Scientist: What surface does this nanobody cover on its target, a GNAT family acetyltransferase from Akkermansia?

The target sequence is: MPSQPIHSPAFIRPAVPADFAAWMEMAADVRDDFPGMTSADHRDAMERCIARNTALCACVEGEFAGGTAFSPKYGGIGFLAVRPEYRRRGIGSLLIREALSCMPQDRGVFVHVYPGVSAARFLYLSLGFREDEFIRQEDQVYQTLVLSPERLKEIVRQRRNFSAAGGCL

The starting nanobody is: QVQLQESGGGLVQAGGSLRLSCAASAADLTFDNMGWYRQAPGKERAAAAAASDDGSTYAADSVKGRFTISRDNAKNTVYLQMNSLKPEDTAVYYCAAGDSDFKSIYYWGQGTQVTVSS

Structure prediction before any mutation:
Amino acid sequence: MPSQPIHSPAFIRPAVPADFAAWMEMAADVRDDFPGMTSADHRDAMERCIARNTALCACVEGEFAGGTAFSPKYGGIGFLAVRPEYRRRGIGSLLIREALSCMPQDRGVFVHVYPGVSAARFLYLSLGFREDEFIRQEDQVYQTLVLSPERLKEIVRQRRNFSAAGGCL
Amino acid sequence: QVQLQESGGGLVQAGGSLRLSCAASAADLTFDNMGWYRQAPGKERAAAAAASDDGSTYAADSVKGRFTISRDNAKNTVYLQMNSLKPEDTAVYYCAAGDSDFKSIYYWGQGTQVTVSS
Repeated sequence: MPSQPIHSPAFIRPAVPADFAAWMEMAADVRDDFPGMTSADHRDAMERCIARNTALCACVEGEFAGGTAFSPKYGGIGFLAVRPEYRRRGIGSLLIREALSCMPQDRGVFVHVYPGVSAARFLYLSLGFREDEFIRQEDQVYQTLVLSPERLKEIVRQRRNFSAAGGCL
Repeated sequence: QVQLQESGGGLVQAGGSLRLSCAASAADLTFDNMGWYRQAPGKERAAAAAASDDGSTYAADSVKGRFTISRDNAKNTVYLQMNSLKPEDTAVYYCAAGDSDFKSIYYWGQGTQVTVSS
């Protein structure tokens, strides 16, 4: 029986302005299910997150593989994607766990998921996010997932034991 | 801890007016967006109107020209002036506050009932 290929490790770091072009190529690859993701507002929001260090990227052998953007101010995950050729290597989990380490620990964490993004939804549920309401914003319907402060603290405590640079990157 | 407190709902005849207010108790937070969602019986909660901290506003097509949203950043308060009310405007109105970067709604009030009789 053929063995699984050995994957080069992913490296998580803050995204920087030089990453913006690769970031937007990745965002375009995943937008087909959600036309609102092509808006100028979304592009501007991603650029702002990169500039203020509230975005993380994953790199494999120097290649941009995925990214997440988030708001520590509100405790929200705003964006998560992994390029198709790098999926099923745990990169999404690494990205989210690092983002969670940057969140205020006394509040919950929220994410809104699109109905067609099932891999990310399963990832959030596996981390202990729970289903909450569906909401309509303009022409889009989302499902809110929430992570309790108690579960967040547990995840960050486990991650802290492995981070040489300390909590938030 | 963030709390949003709505006031100003009630019963009104069609063609009448109401003004909703929502104050946020969030000493260390200034919200990018504050606004109003409404939920009619048997329907999903949907955006009615919103105001950004930069002064820009949004209103759903069903309420444009009748509802006016305004905001007092110093008081962390958002207002909804509802004129020319119709029975179709009957709903629970929820104050909401969120993030302009992701268009996410993070905090909700408990809701206030608006009932428009014909």

Colleague: It covers a helix, neighbouring strands and a loop. CDR3 reaches between the target's helix around Cys49 and its strands around Phe70 and Gly78. CDR1 meets the target's Lys73 and Tyr74 loop, while the framework lies along the strand bearing target Arg136. Numbering is sequential along each chain, with no antibody scheme. All structures and binding effects here are computed predictions, not experimental findings.

Scientist: How does the candidate T30D/Y106F fare?

Colleague: The binder's Thr30 makes backbone hydrogen bonds with target Lys73 and Tyr74, and its Tyr106 rests against target Tyr74, Gly76 and Phe110. The pair ranks worse than the start, which stays. No reliable binding arrangement emerges, so the contacts offer no explanation.

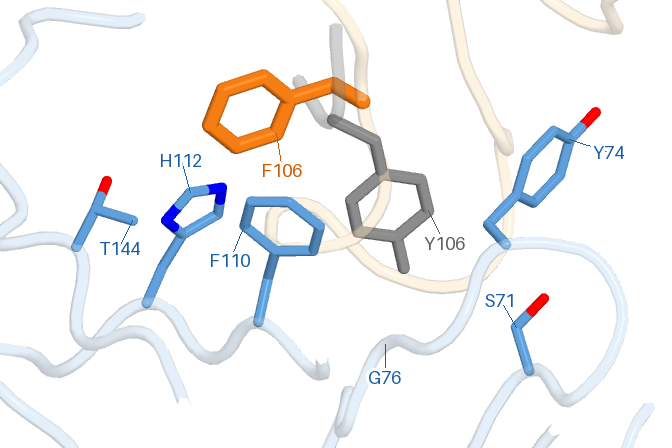
Y106F overlaid on the earlier pose near target Tyr74, Gly76 and Phe110, with the old side chain gray, the new one orange and target residues blue. Dashes in these pictures mark polar contacts in a single prediction; the discussion ignores those that don't recur across predictions.

Scientist: What about Y58F/D101V?

Colleague: Tyr58 in CDR2 has no consistent target contact, while Asp101 in CDR3 forms salt bridges with target Arg48 and Arg52. Predicted binding is stronger, and both changes carry forward. Val101 sits against target Ala45, Phe58 still lacks a steady partner, and the framework gains packing against target Glu133 and Ile135. A small nonpolar group may suit this helix better than a charge that must shed water, though neither change is tested alone.

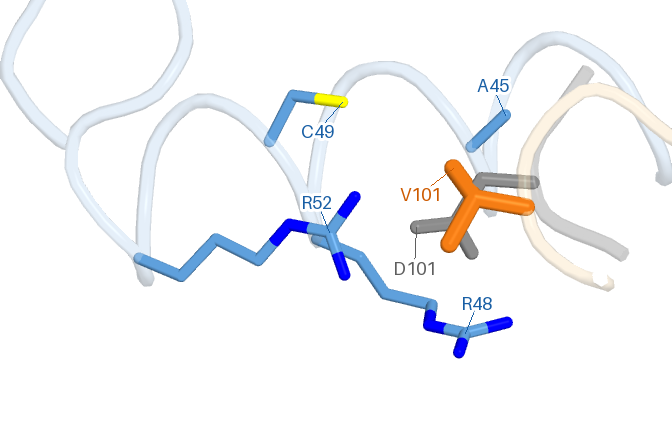
D101V beside target Ala45, Arg48 and Arg52.

Scientist: And S100N/S104D, both in CDR3?

Colleague: Ser100 only grazes target Arg48, as Ser104 does target His112. These changes are predicted to diminish binding sharply and are dropped. The complex is too uncertain to interpret, though larger polar groups might fit poorly here.

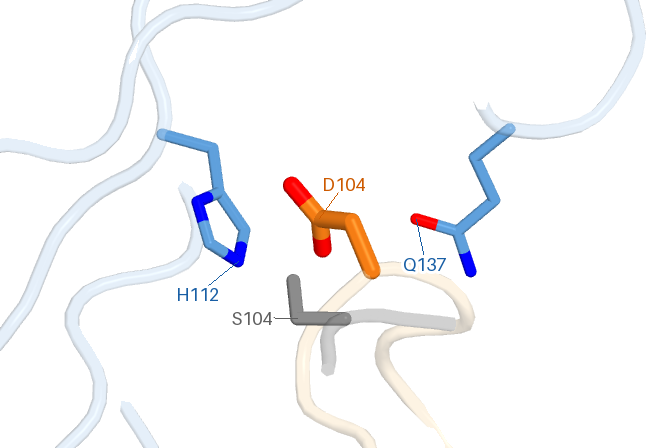
S104D near target His112 and Gln137.

Scientist: What happens with V101D/Y106F?

Colleague: Val101 contacts target Ala45, and Tyr106 still lies against target Tyr74, Gly76 and Phe110. This candidate ranks far worse than the best design so far and has no dependable placement. That fits a preference for valine at 101, but Y106F could also be responsible.

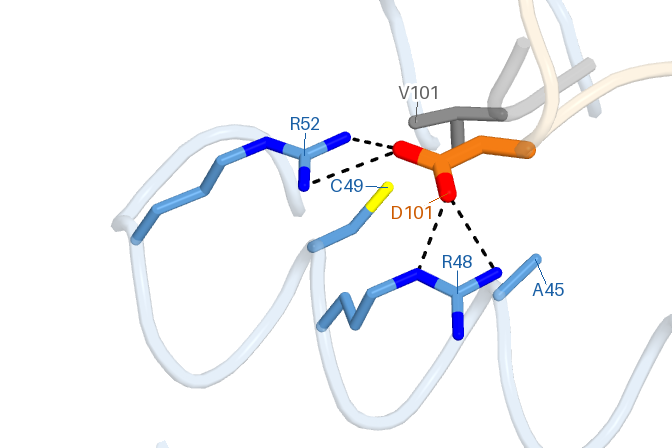
V101D beside target Ala45, Arg48 and Arg52.

Scientist: How about T30I/K103P?

Colleague: Thr30 has its backbone bonds to target Lys73 and Tyr74. Lys103 in CDR3 has a salt bridge to target Asp41 and a backbone hydrogen bond to target Gln137. Predicted binding is much weaker, with no trustworthy complex. Proline removes the charge and restricts the backbone, which may distort CDR3.

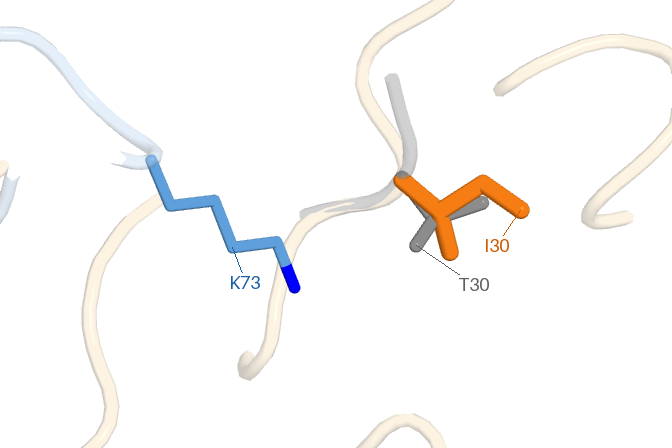
T30I beside target Lys73.

Scientist: And T30R/D99S?

Colleague: Thr30 bonds to that same target loop, where Asp99 of CDR3 leans on target Tyr74. The pair is predicted to be very harmful, so the best design so far still carries only Y58F/D101V. The new contacts are unresolved, although arginine might be repelled by target Lys73.

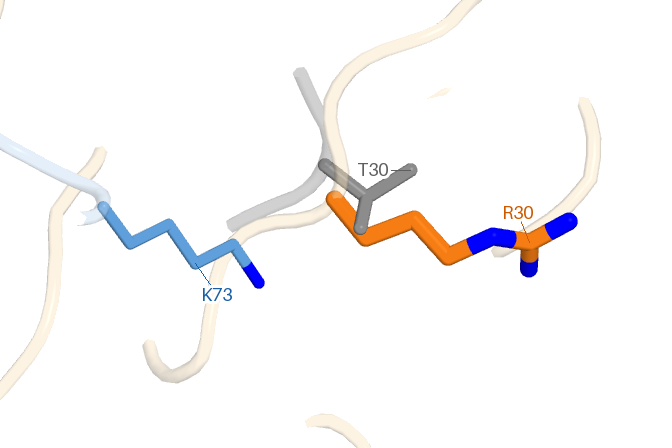
T30R overlaid on the earlier pose beside target Lys73.

Scientist: What does L29F/Y106G do?

Colleague: Leu29 in CDR1 touches target Lys73 and Tyr74, and Tyr106 covers target Tyr74, Gly76 and Phe110. Together the changes are predicted to boost binding greatly, and both are kept. Phe29 rests on target Lys73, and Gly106 makes a backbone hydrogen bond to target Arg107.

Elsewhere, binder Asp99 gains a salt bridge to target Arg52, binder Phe58 meets target Glu138, and framework Arg45 pairs backbones with target Phe134. Backbone bonds from binder Thr30 to target Tyr74 and binder Ile105 to target His112 disappear. Removing the ring at 106 may let the nanobody settle differently, though Phe29 could contribute.

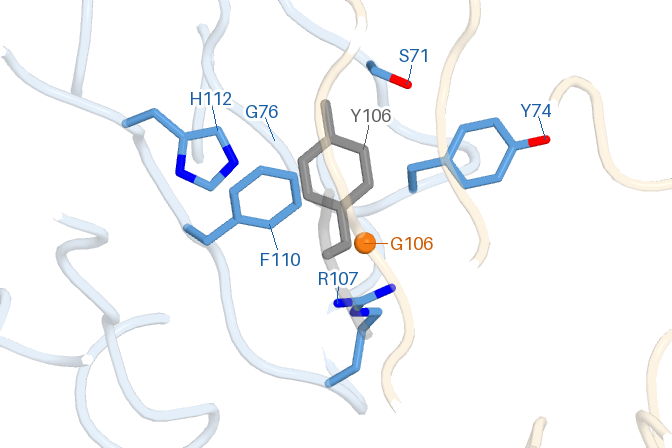
Y106G among target Tyr74, Gly76, Arg107 and Phe110.

Scientist: Where does D32N/A97R land?

Colleague: Asp32 in CDR1 forms a salt bridge with target Lys73 and both hydrogen bonds and packs with target Tyr74, which Ala97 of CDR3 just brushes. It ranks far worse, without a credible bound arrangement. Removing a negative charge and adding a bulky positive one probably suits this lysine-bearing loop poorly.

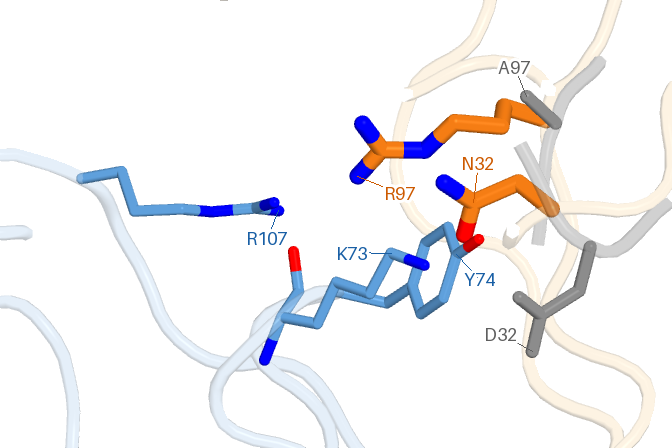
D32N/A97R overlaid on the earlier pose near target Lys73, Tyr74 and Arg107.

Scientist: And D99E/S104K?

Colleague: Asp99 pairs with target Arg52, hydrogen bonds to target Ser71 and lies against target Ser71 and Tyr74. Ser104 touches target Phe110. Predicted binding is far weaker. Yet Glu99 keeps those interactions, and Lys104 reaches target His112, Tyr142 and Gln137. The cost may lie in the framework, where Tyr37 and Glu44 lose contacts along the target strand from Phe134 to Gln137.

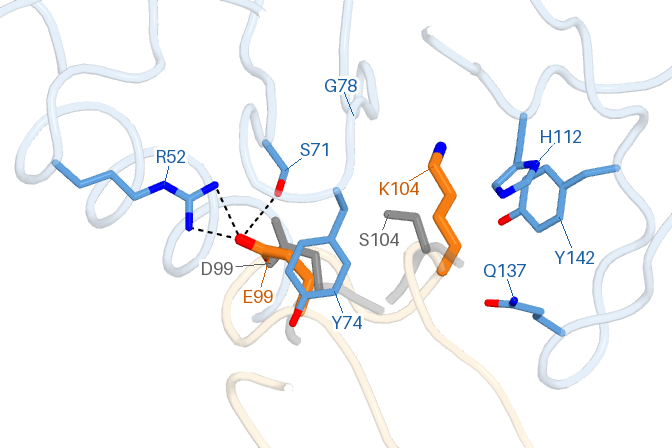
D99E/S104K with target Arg52, Ser71, His112 and Tyr142.

Scientist: What about V101G/G106I?

Colleague: Val101 nestles against target Ala45 and Arg52, and Gly106 has its backbone bond to target Arg107. The combination is predicted to be strongly harmful. The nanobody shifts, Gly101 only skims the helix, and the Ile106 backbone bonds to target His112. CDR3 gains some contacts, but framework packing on target Phe134 through Arg136 is lost. Less bulk at 101 and more at 106 may unseat the binder.

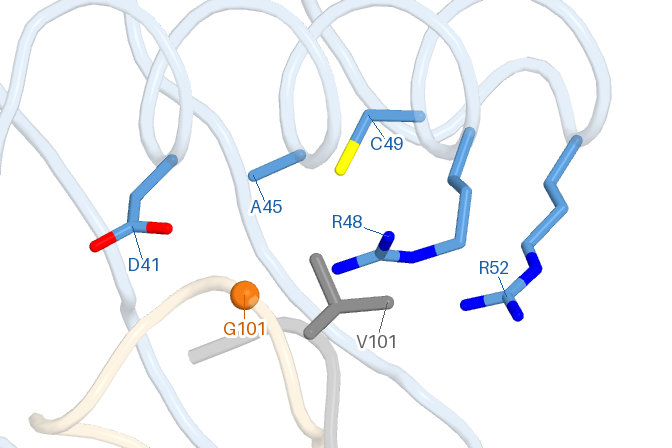
V101G near target Asp41, Ala45, Arg48 and Arg52.

Scientist: How does T30E/F102I compare?

Colleague: Thr30 now only grazes target Lys73 and Tyr74. Phe102 in CDR3 sits among target Met46, Cys49, Ala69, Phe70, Ser71 and Gly78. This candidate ranks better and becomes the best design so far. Glu30 makes a backbone hydrogen bond to target Lys73, and Ile102 keeps the ring's partners except Met46 and Ala69.

Binder Lys103, Ser104 and Ile105 gain contacts with target Tyr142, Gly76 and His112 respectively, while binder Phe31 leaves target Tyr74. A smaller hydrophobic side chain may let CDR3 lie closer, and glutamate may complement the nearby lysine, but their shares cannot be separated.

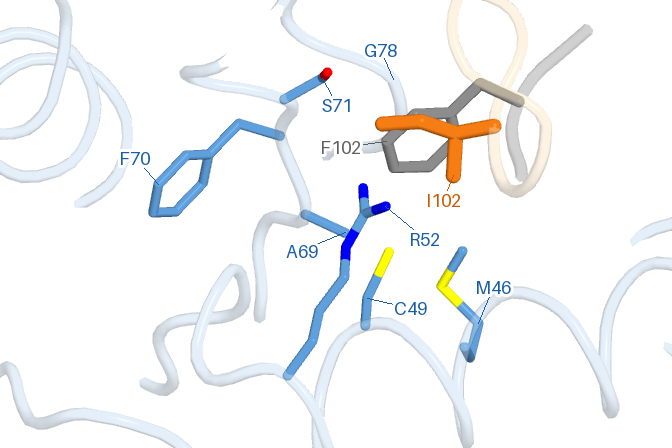
F102I among target Met46, Cys49, Phe70 and Gly78.

Scientist: What comes of G98N/S104V?

Colleague: Gly98 in CDR3 scarcely meets target Tyr74. Ser104 hydrogen bonds to the backbone of target Gly76 and touches target Phe110. The changes are predicted to be harmless but bring no gain, so they are not kept. Asn98 remains marginal, while Val104 fits against target Gly76, Phe110, Val111 and His112. That packing may offset the lost hydrogen bond.

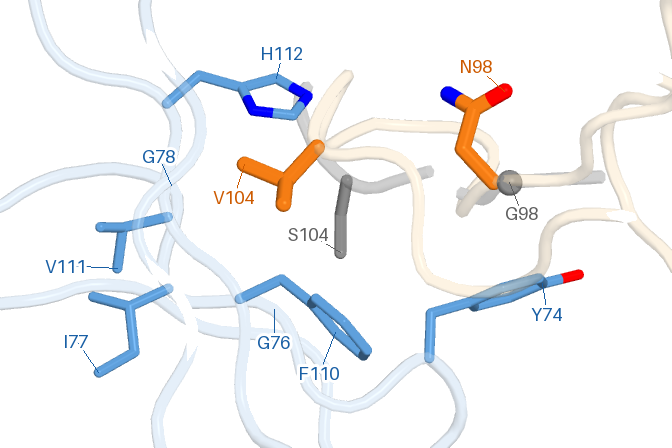
G98N/S104V near target Tyr74, Gly76, Phe110 and His112.

Scientist: And D32Y/F58Y?

Colleague: Asp32 holds target Lys73 and Tyr74, and Phe58 rests on target Glu138. This is predicted to diminish binding severely, leaving no reliable structure. Both candidates that replace Asp32 fare badly, suggesting its carboxylate matters, although each includes another change.

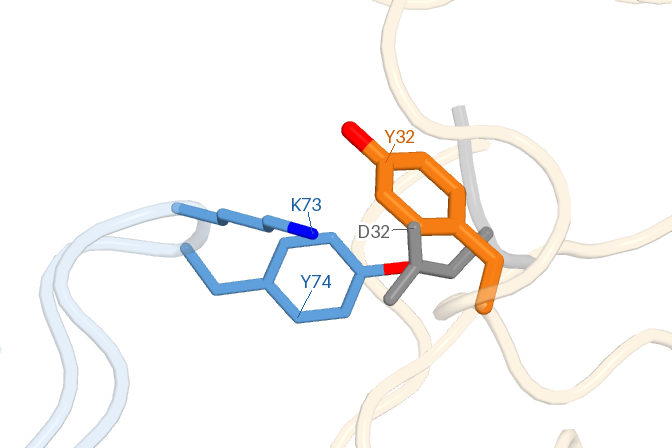
D32Y beside target Lys73 and Tyr74.

Scientist: What about F29I/S104A?

Colleague: Phe29 lies against target Lys73 and Tyr74, and Ser104 engages target Gly76 and Phe110. Predicted binding is about the same, so the best design so far stands. Ile29 retains target Lys73, Ala104 retains target Phe110, and binder Phe31 regains target Tyr74. Neither the ring at 29 nor the hydroxyl at 104 seems essential.

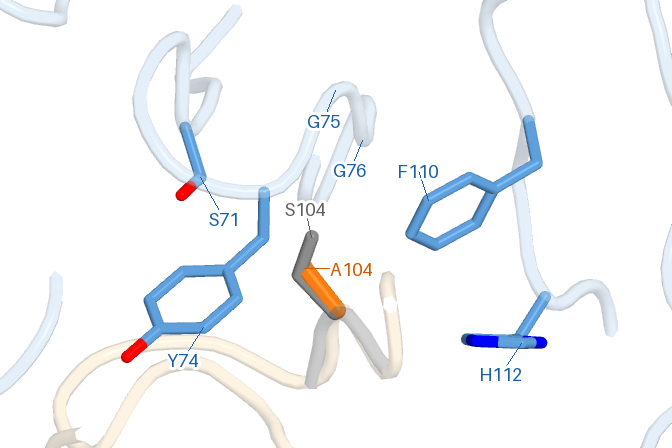
S104A near target Gly76, Phe110 and His112.

Scientist: How does F58K/D99M do?

Colleague: Phe58 touches target Glu138, while Asp99 links target Arg52, Ser71 and Tyr74. The pair ranks far worse, and its placement is uncertain. Methionine cannot form aspartate's salt bridge, a plausible cost, though Lys58 may contribute.

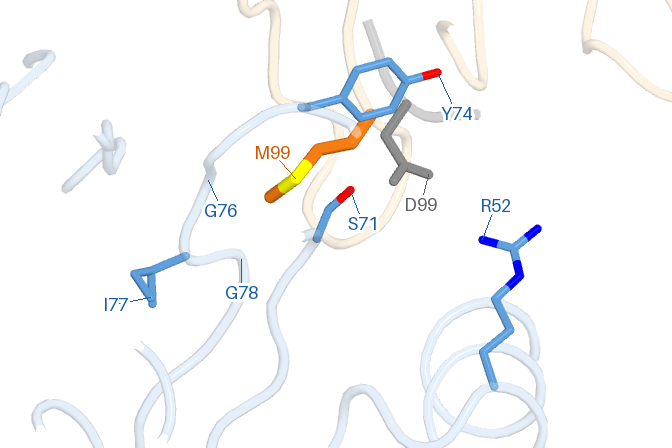
D99M near target Arg52, Ser71 and Tyr74.

Scientist: And G98R/D99W?

Colleague: Gly98 lightly touches target Tyr74, and Asp99 has that same polar network. Predicted binding is much weaker, with no dependable view of the contacts. The large side chains may crowd the target loop while removing the charge that pairs with target Arg52.

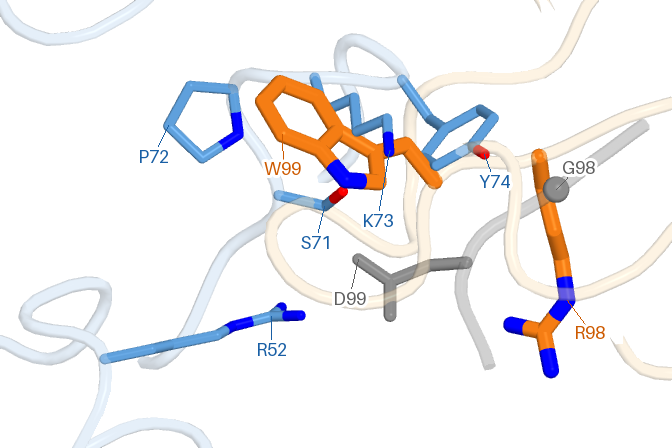
G98R/D99W overlaid on the earlier pose near target Arg52, Ser71 and Tyr74.

Scientist: Which design is best overall?

Colleague: The one carrying L29F/T30E/Y58F/D101V/F102I/Y106G. It ranks far better than the start, and its interface is predicted with confidence.

Its sequence is: QVQLQESGGGLVQAGGSLRLSCAASAADFEFDNMGWYRQAPGKERAAAAAASDDGSTFAADSVKGRFTISRDNAKNTVYLQMNSLKPEDTAVYYCAAGDSVIKSIGYWGQGTQVTVSS

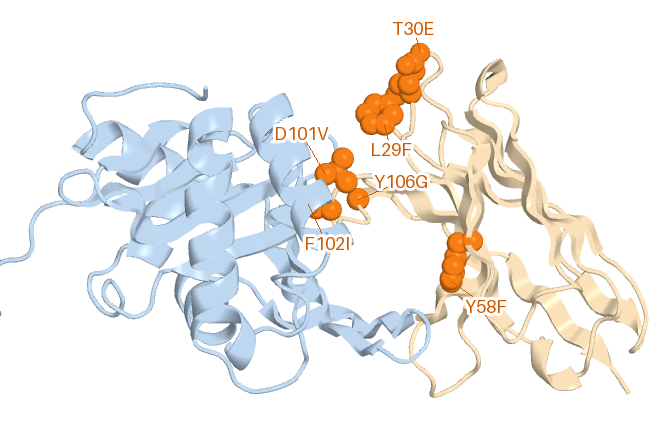
The final complex, with the target pale blue, the binder pale orange and side chains that differ from the start as orange spheres.

Scientist: So what does this target want from a binder?

Colleague: The predictions favor aspartates at binder positions 32 and 99, the first facing target Lys73 and Tyr74, the second target Arg52 and Ser71. They favor compact hydrophobic residues in CDR3, with Val101 on the target helix and Ile102 against target Cys49 and Phe70, plus glycine at 106. Binder position 29 accepts phenylalanine or isoleucine, and 104 accepts small neutral serine, alanine or valine. Framework residues 44 to 47 hold the target strand around Arg136, partly through backbone pairing.

They disfavor replacing either aspartate, charge at 104, proline at 103, phenylalanine or isoleucine at 106, and arginine near the target's Lys73 loop. Since the changes come in pairs, each preference is an inference. Above all, the predictions favor CDR3 contacts that leave the framework seated on its target strand.